Minibinder design against a bacterial Nudix hydrolase domain

A methionine sits on a helix among charged neighbors at the heart of this site, on a bacterial Nudix hydrolase domain-containing protein. Nearby strands and loops complete the surface facing a 93-residue helical minibinder. All structures and outcomes here are computed, and none has been tested by experiment.

Target sequence: MKSYIQTLREKIGTSLLLCPSVAAAILDSDGRILLQEKTSGEGWSLPAGAIEPGEMPAEALVREVMEETGYPVSIETILGVFGGKEFRHTYPNGDRVEYVVTLFRCRIIGCQTAITDGETKSLRYFSQAHMPPLGLPYPIALLFGDNSNGDRSSDAPSMPRR

Starting binder: DEEIERLEDFFRSQVRRIRRLRAERERRGGSDEAAEEEKILARGFARYFARALERARERGNPEYRRARRIFVRVMRREFRDPAIDRMLRELEQ

Computed backbone of the complex, before any changes:
Amino acid sequence: MKSYIQTLREKIGTSLLLCPSVAAAILDSDGRILLQEKTSGEGWSLPAGAIEPGEMPAEALVREVMEETGYPVSIETILGVFGGKEFRHTYPNGDRVEYVVTLFRCRIIGCQTAITDGETKSLRYFSQAHMPPLGLPYPIALLFGDNSNGDRSSDAPSMPRR
Amino acid sequence: DEEIERLEDFFRSQVRRIRRLRAERERRGGSDEAAEEEKILARGFARYFARALERARERGNPEYRRARRIFVRVMRREFRDPAIDRMLRELEQ
Repeated sequence: MKSYIQTLREKIGTSLLLCPSVAAAILDSDGRILLQEKTSGEGWSLPAGAIEPGEMPAEALVREVMEETGYPVSIETILGVFGGKEFRHTYPNGDRVEYVVTLFRCRIIGCQTAITDGETKSLRYFSQAHMPPLGLPYPIALLFGDNSNGDRSSDAPSMPRR
Repeated sequence: DEEIERLEDFFRSQVRRIRRLRAERERRGGSDEAAEEEKILARGFARYFARALERARERGNPEYRRARRIFVRVMRREFRDPAIDRMLRELEQ
């Protein structure tokens, strides 16, 4: 079961890969955000993953969150699209990636099932005040629902409001 | 087998959820936004379950063929969606 990205790596080696990706901002009733701890020791991150060929970003988001967290979610809105050189990462094996991330606000809509993704060590909710470092420079206030109209409008096309 | 049973229970719960969303949409006269939400959820669930079934096959789970048959039959009955149909055909190969 070789992913599209693994297939590309076999052809391009460690060269910089632009990676269309999705990430989920999921808050609990206390306003804390769900993060996942990676088994690789890379710390905490949003539930996130690559879009596979043929997936719309929204359907990739639903799939990735279920795989990484066991939670079924529905999408409330797109918070933004992020990328550029600030969204680059070099893995320990030398693989270089630049993420293009569509960030979604999501709501859990059902009970958790078993996590089958071997890359997730644990899940935890964090308050804004206690946010750990994330591997990518998302605007932290945006994750917690600080939706200043100017900030989103100035950086990306406006998204439909709910 | 507990792995397959958990997957099947979760599958049934998500199908029931989608049925409820569809019924609620029909009572409200339907909207393009509500129809799009149902499509996104159904496609995301379908990809998740197809990949979970493939992992069960790779592990040699003896209930894989039964679980796949039920999954394919239910998804084809519940959804008329080209992307789901393609996923199901790929799973049957």

Every change is to the binder, and each variant is compared with the parent, the best design so far.

1. Changing arginine 55 to isoleucine, in helix 2, brings a large predicted loss. Arg55 hydrogen-bonds to the target's Thr116, whereas isoleucine finds no lasting partner, and the binder's Leu41 also leaves target Val62. A short hydrocarbon side chain probably lacks the reach and polarity this loop calls for. The starting design remains the parent.

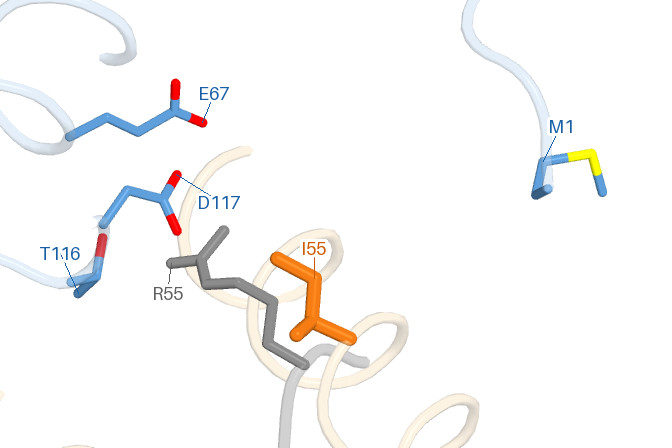
Arginine 55 to isoleucine near target Thr116 and Asp117, with the old side chain gray, the new one orange and target residues blue. These views use one predicted model apiece and draw its polar contacts as dashes; only those that persist from model to model count as bonds in the text.

2. With glutamine 14 changed to valine, in helix 1, predicted affinity holds about level. Glutamine rests against the target's Pro72, which the shorter valine only grazes, and binder Leu41 loses target Val62. The polar amide seems dispensable, but the change is not kept.

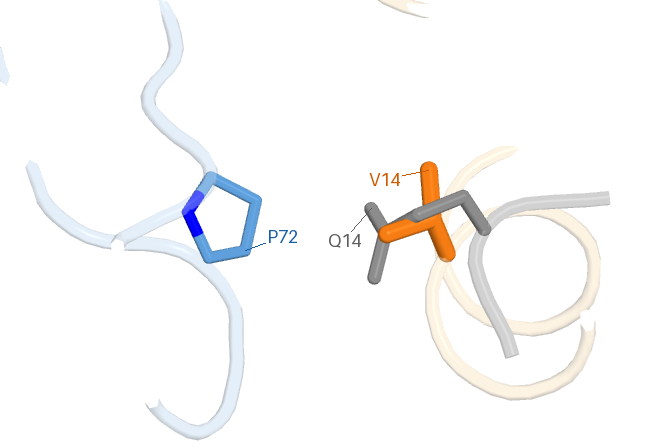
Glutamine 14 to valine beside target Pro72.

3. Arginine 47 to glutamine, in helix 2, is predicted to destabilize the complex greatly. On the target, arginine hydrogen-bonds to the Gly54 backbone, lies along Glu55 and Arg63, and forms salt bridges with Glu55 and Glu59. Glutamine retains only Arg63, though binder Ile40 picks up target Glu59. The smaller side chain apparently cannot span this patch, and the parent stands.

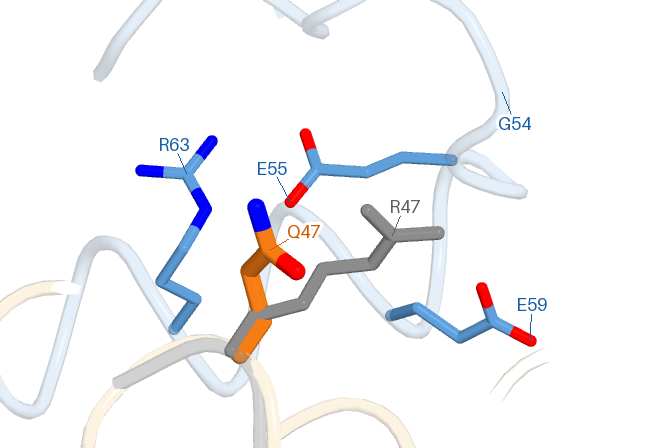
Arginine 47 to glutamine with target Gly54, Glu55, Glu59 and Arg63.

4. This variant combines phenylalanine 11 to isoleucine, leucine 21 to valine and arginine 28 to alanine in helix 1 with alanine 56 to leucine in helix 2. Predicted affinity rises. Val21 meets the target's Ile109, a hydrophobic pairing that leucine did not hold, while the other changed positions have no steady target contact before or after. Binder Phe10 also trades target Met66 and Pro72 for Ile115. No single change can take the credit, and all four enter the new parent.

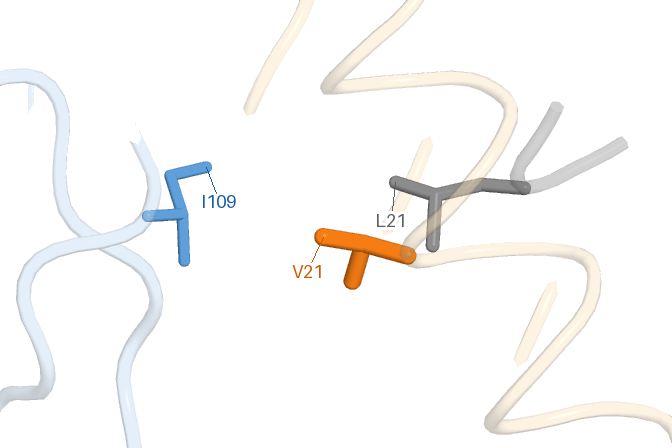
Leucine 21 to valine beside target Ile109.

5. Tyrosine 48 to leucine, in helix 2, is predicted to bind far more weakly. The tyrosine lies against the target's Arg63, Met66, Glu67 and Ile115 and hydrogen-bonds to the Ile115 backbone. With leucine, the binder cannot be placed reliably. A broad ring with a polar tip plausibly suits this mixed surface better than a branched hydrocarbon. Tyr48 stays.

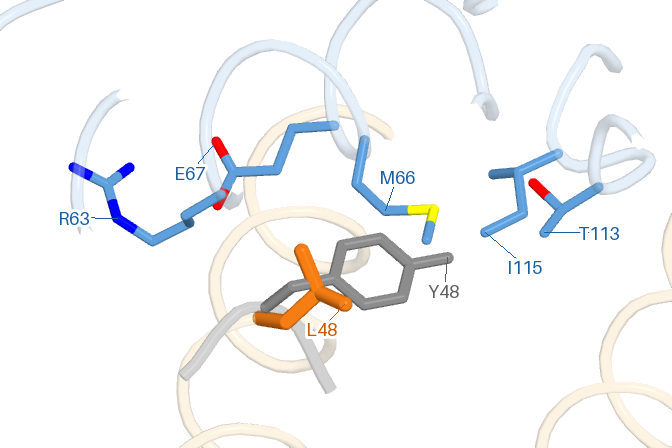
Tyrosine 48 to leucine with target Arg63, Met66, Glu67 and Ile115.

6. Glutamine 14 to lysine in helix 1 and glycine 44 to glutamate in helix 2 together make predicted affinity fall sharply. In the parent, Gln14 brushes target Met66 and Pro72, and Gly44 skims target Glu59, Val62 and Arg63. The variant's placement is uncertain. Lysine may put charge on a nonpolar patch, and glutamate may crowd the target helix near Glu59, but their effects cannot be separated. Both are dropped.

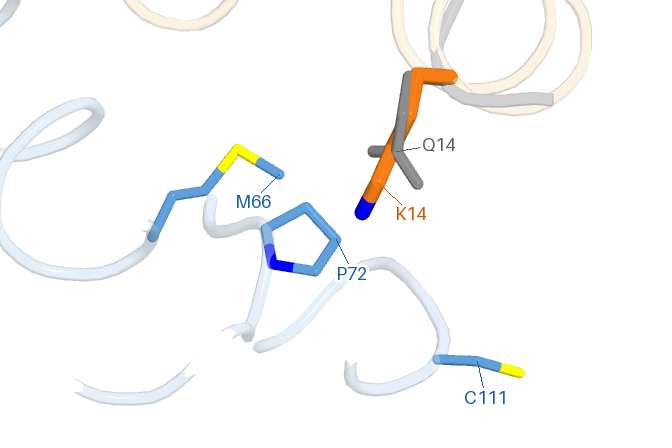
Glutamine 14 to lysine near target Met66, Pro72 and Cys111, with the variant laid onto the earlier design's pose.

7. Phenylalanine 10 to tyrosine and arginine 17 to histidine in helix 1 accompany arginine 43 to leucine and arginine 47 to methionine in helix 2. The predicted loss is large. In the parent, Phe10 touches target Thr113 and Ile115, Arg17 touches target Gly110, Arg43 forms a salt bridge with target Glu59, and Arg47 lines target Glu55 and Arg63. No dependable binding arrangement emerges for the variant. Stripping arginines from an acidic patch may contribute, though no change is isolated and none is kept.

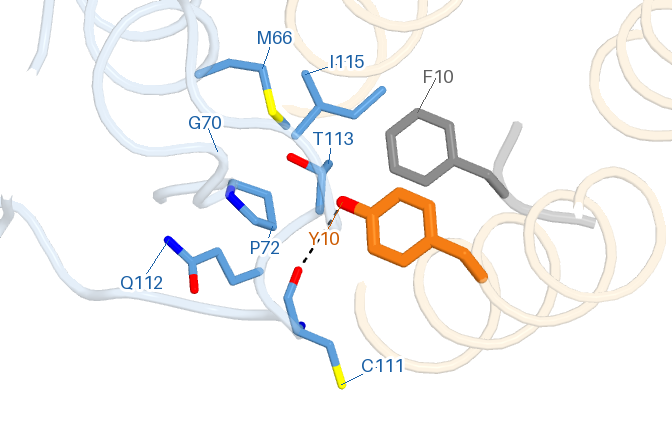
Phenylalanine 10 to tyrosine among target Met66, Pro72, Thr113 and Ile115.

8. Glutamine 14 to valine, now on the variant 4 background, is predicted to stabilize the complex. Valine settles against the target's Pro72, which glutamine only brushed in this parent. Binder Leu7, Phe10 and Val21 gain target Ile115, Met66 and Ser74, respectively, although binder Tyr48 lets go of Ile115. Since the same change was neutral in variant 2, its benefit probably depends on how the surrounding residues seat helix 1. This becomes the parent.

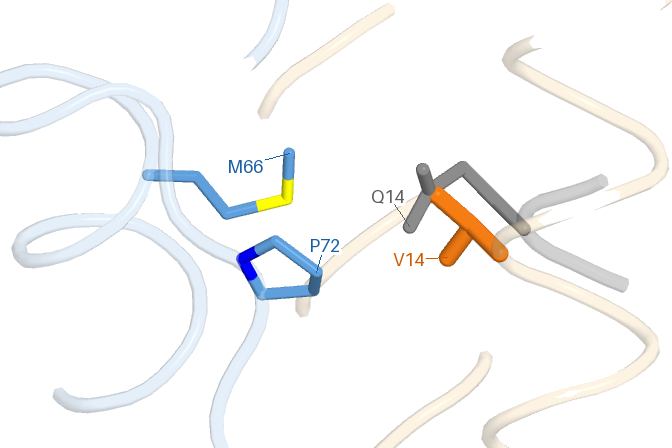
Glutamine 14 to valine with target Met66 and Pro72.

9. Phenylalanine 10 to alanine in helix 1, paired with alanine 52 to glutamine in helix 2, causes a steep fall in predicted affinity. The ring's contacts with target Met66 and Thr113 vanish, and Gln52 finds no stable partner where alanine grazed target Asp117. Binder Val14 also loses target Pro72, which binder Phe45 picks up. Either change could be responsible, and both are discarded.

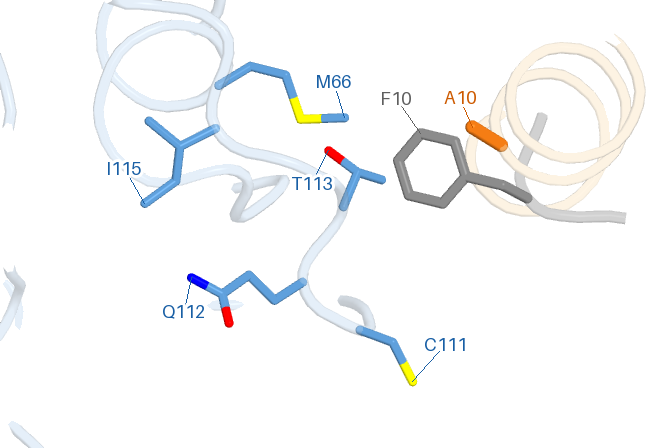
Phenylalanine 10 to alanine, one of the paired changes, near target Met66, Thr113 and Ile115.

10. Phenylalanine 10 to alanine alone is also predicted to bind much more weakly. Alanine keeps the target's Thr113 but cannot reach Met66. Further along helix 1, Val14 loses target Pro72 and Val21 loses target Ser74 and Ile109, despite new contacts from binder Arg6 and Phe45. The ring seems to cover the methionine and help position the whole helix. Phe10 stays.

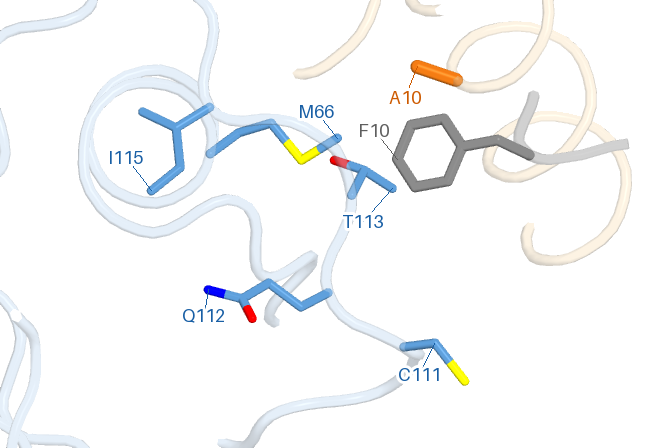
Phenylalanine 10 to alanine with target Met66, Cys111 and Thr113.

11. Arginine 25 to methionine in helix 1 and phenylalanine 45 to isoleucine in helix 2 leave predicted affinity essentially unchanged. Methionine gives up a hydrogen bond to the target's Ile75 backbone and a salt bridge with its Glu76, but also removes a positive charge near its Arg107. Position 45 moves from target Met66 to Val62, and binder Glu37 takes over the Ile75 bond. These trades may cancel, and the parent is retained.

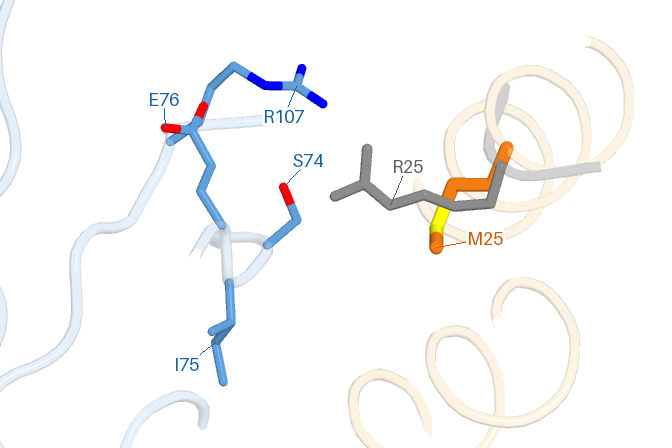
Arginine 25 to methionine beside target Ile75, Glu76 and Arg107.

12. Arginine 17 to alanine in helix 1, with arginine 66 to glutamate in helix 3, gives a predicted gain. Alanine contacts the target's Ile109, as arginine did, and binder position 66 has no steady target contact in either form. The contacts do not explain the result, and neither change is isolated. Both carry forward into the new parent.

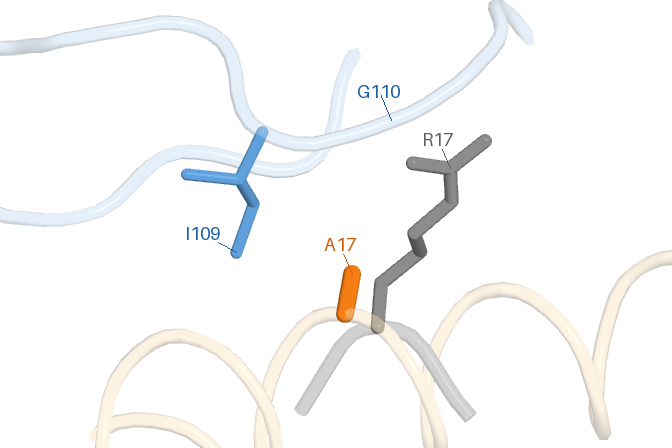
Arginine 17 to alanine near target Ile109 and Gly110.

13. The changes are phenylalanine 10 to histidine and isoleucine 18 to leucine in helix 1, plus glutamate 36 to aspartate and arginine 43 to serine in helix 2. Predicted affinity falls. His10 still meets target Met66 and Thr113, but with a smaller, more polar ring. Ser43 replaces the salt bridge to target Glu59 with a hydrogen bond. Position 18 still just grazes target Ile109, and position 36 remains unengaged. Binder Leu7 and Val14 lose target Ile115 and Pro72, so looser helix 1 packing may contribute. The set is not kept.

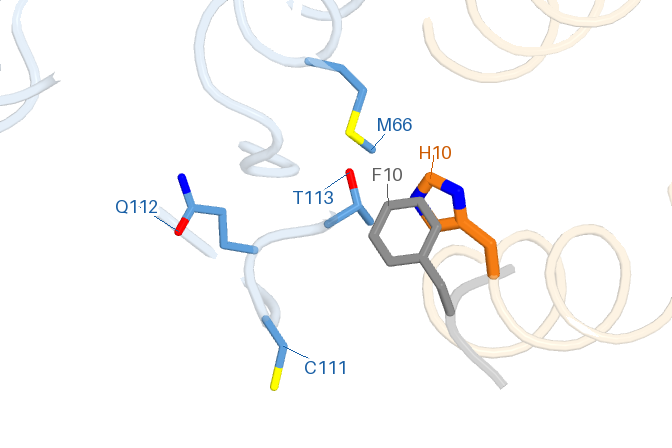
Phenylalanine 10 to histidine with target Met66 and Thr113.

14. Phenylalanine 10 to alanine in helix 1 and phenylalanine 49 to valine in helix 2 are predicted to destabilize the complex. Ala10 again holds target Thr113 without Met66, and Val49 loses the ring's contact with target Ile115. The binder shifts, bringing its Val14 onto Met66 while its Val21 leaves target Ser74 and Ile109. The loss is milder than in variant 10, but with a different parent and pose it does not show that valine helps. Both rings stay.

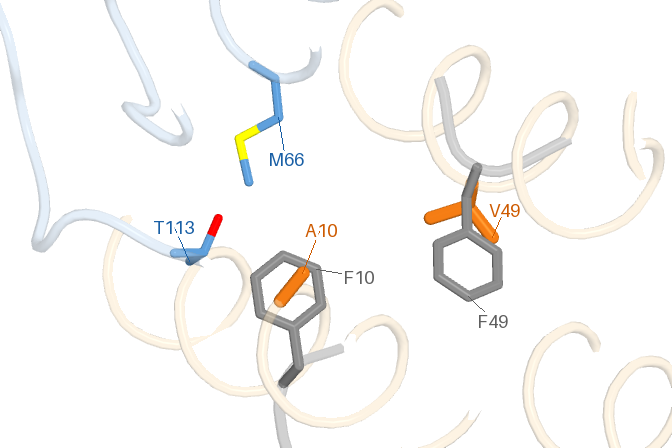
Phenylalanine 10 to alanine and phenylalanine 49 to valine, with target Met66 and Thr113 drawn and the old binder laid onto the new pose.

15. For arginine 47 to tyrosine, in helix 2, predicted affinity scarcely moves. Tyrosine gives up the hydrogen bond to target Gly54 and the salt bridge with target Glu59, yet covers the target's Glu55, Glu59 and Arg63. Binder Arg51 adds a salt bridge with target Glu52. Set beside the glutamine result, this suggests that reach and coverage can stand in for charge here. The parent keeps arginine.

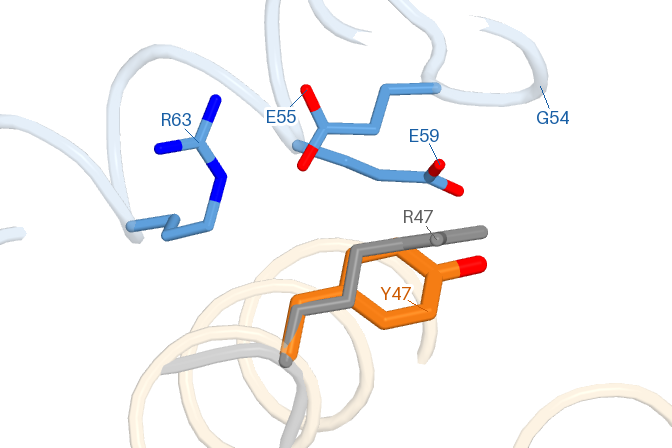
Arginine 47 to tyrosine with target Gly54, Glu55, Glu59 and Arg63.

The best design is variant 12, which accumulates the changes from variants 4, 8 and 12. It has a confidently modelled interface and is predicted to bind far more tightly than the start.

Final binder: DEEIERLEDFIRSVVRAIRRVRAERERAGGSDEAAEEEKILARGFARYFARALERLRERGNPEYREARRIFVRVMRREFRDPAIDRMLRELEQ

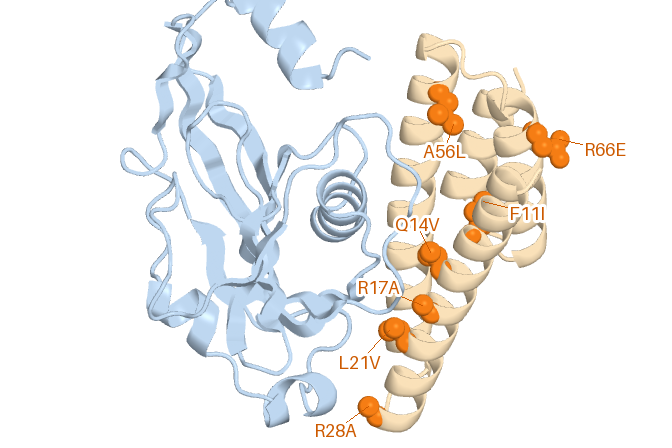
The final complex, with the target pale blue, the binder pale orange and side chains that differ from the start as orange spheres.

The predictions favor aromatic rings around the target's Met66, with binder Phe10 reaching toward target Thr113 and binder Tyr48 spanning target Arg63 and Glu67. Along helix 1 they favor compact nonpolar residues: Val14 on target Pro72, and Ala17 and Val21 on target Ile109. The valine at 14 helps only in a suitable background, and the other two arrive with companion changes.

Binder position 47 appears to need a large side chain, arginine or tyrosine, across target Glu55, Glu59 and Arg63. Position 55 favors a long polar one, with arginine finally pairing with target Asp117. The predictions argue against alanine at 10, leucine at 48, glutamine at 47 and isoleucine at 55. Less certainly, because the changes come together, they discourage adding charges at 14 and 44.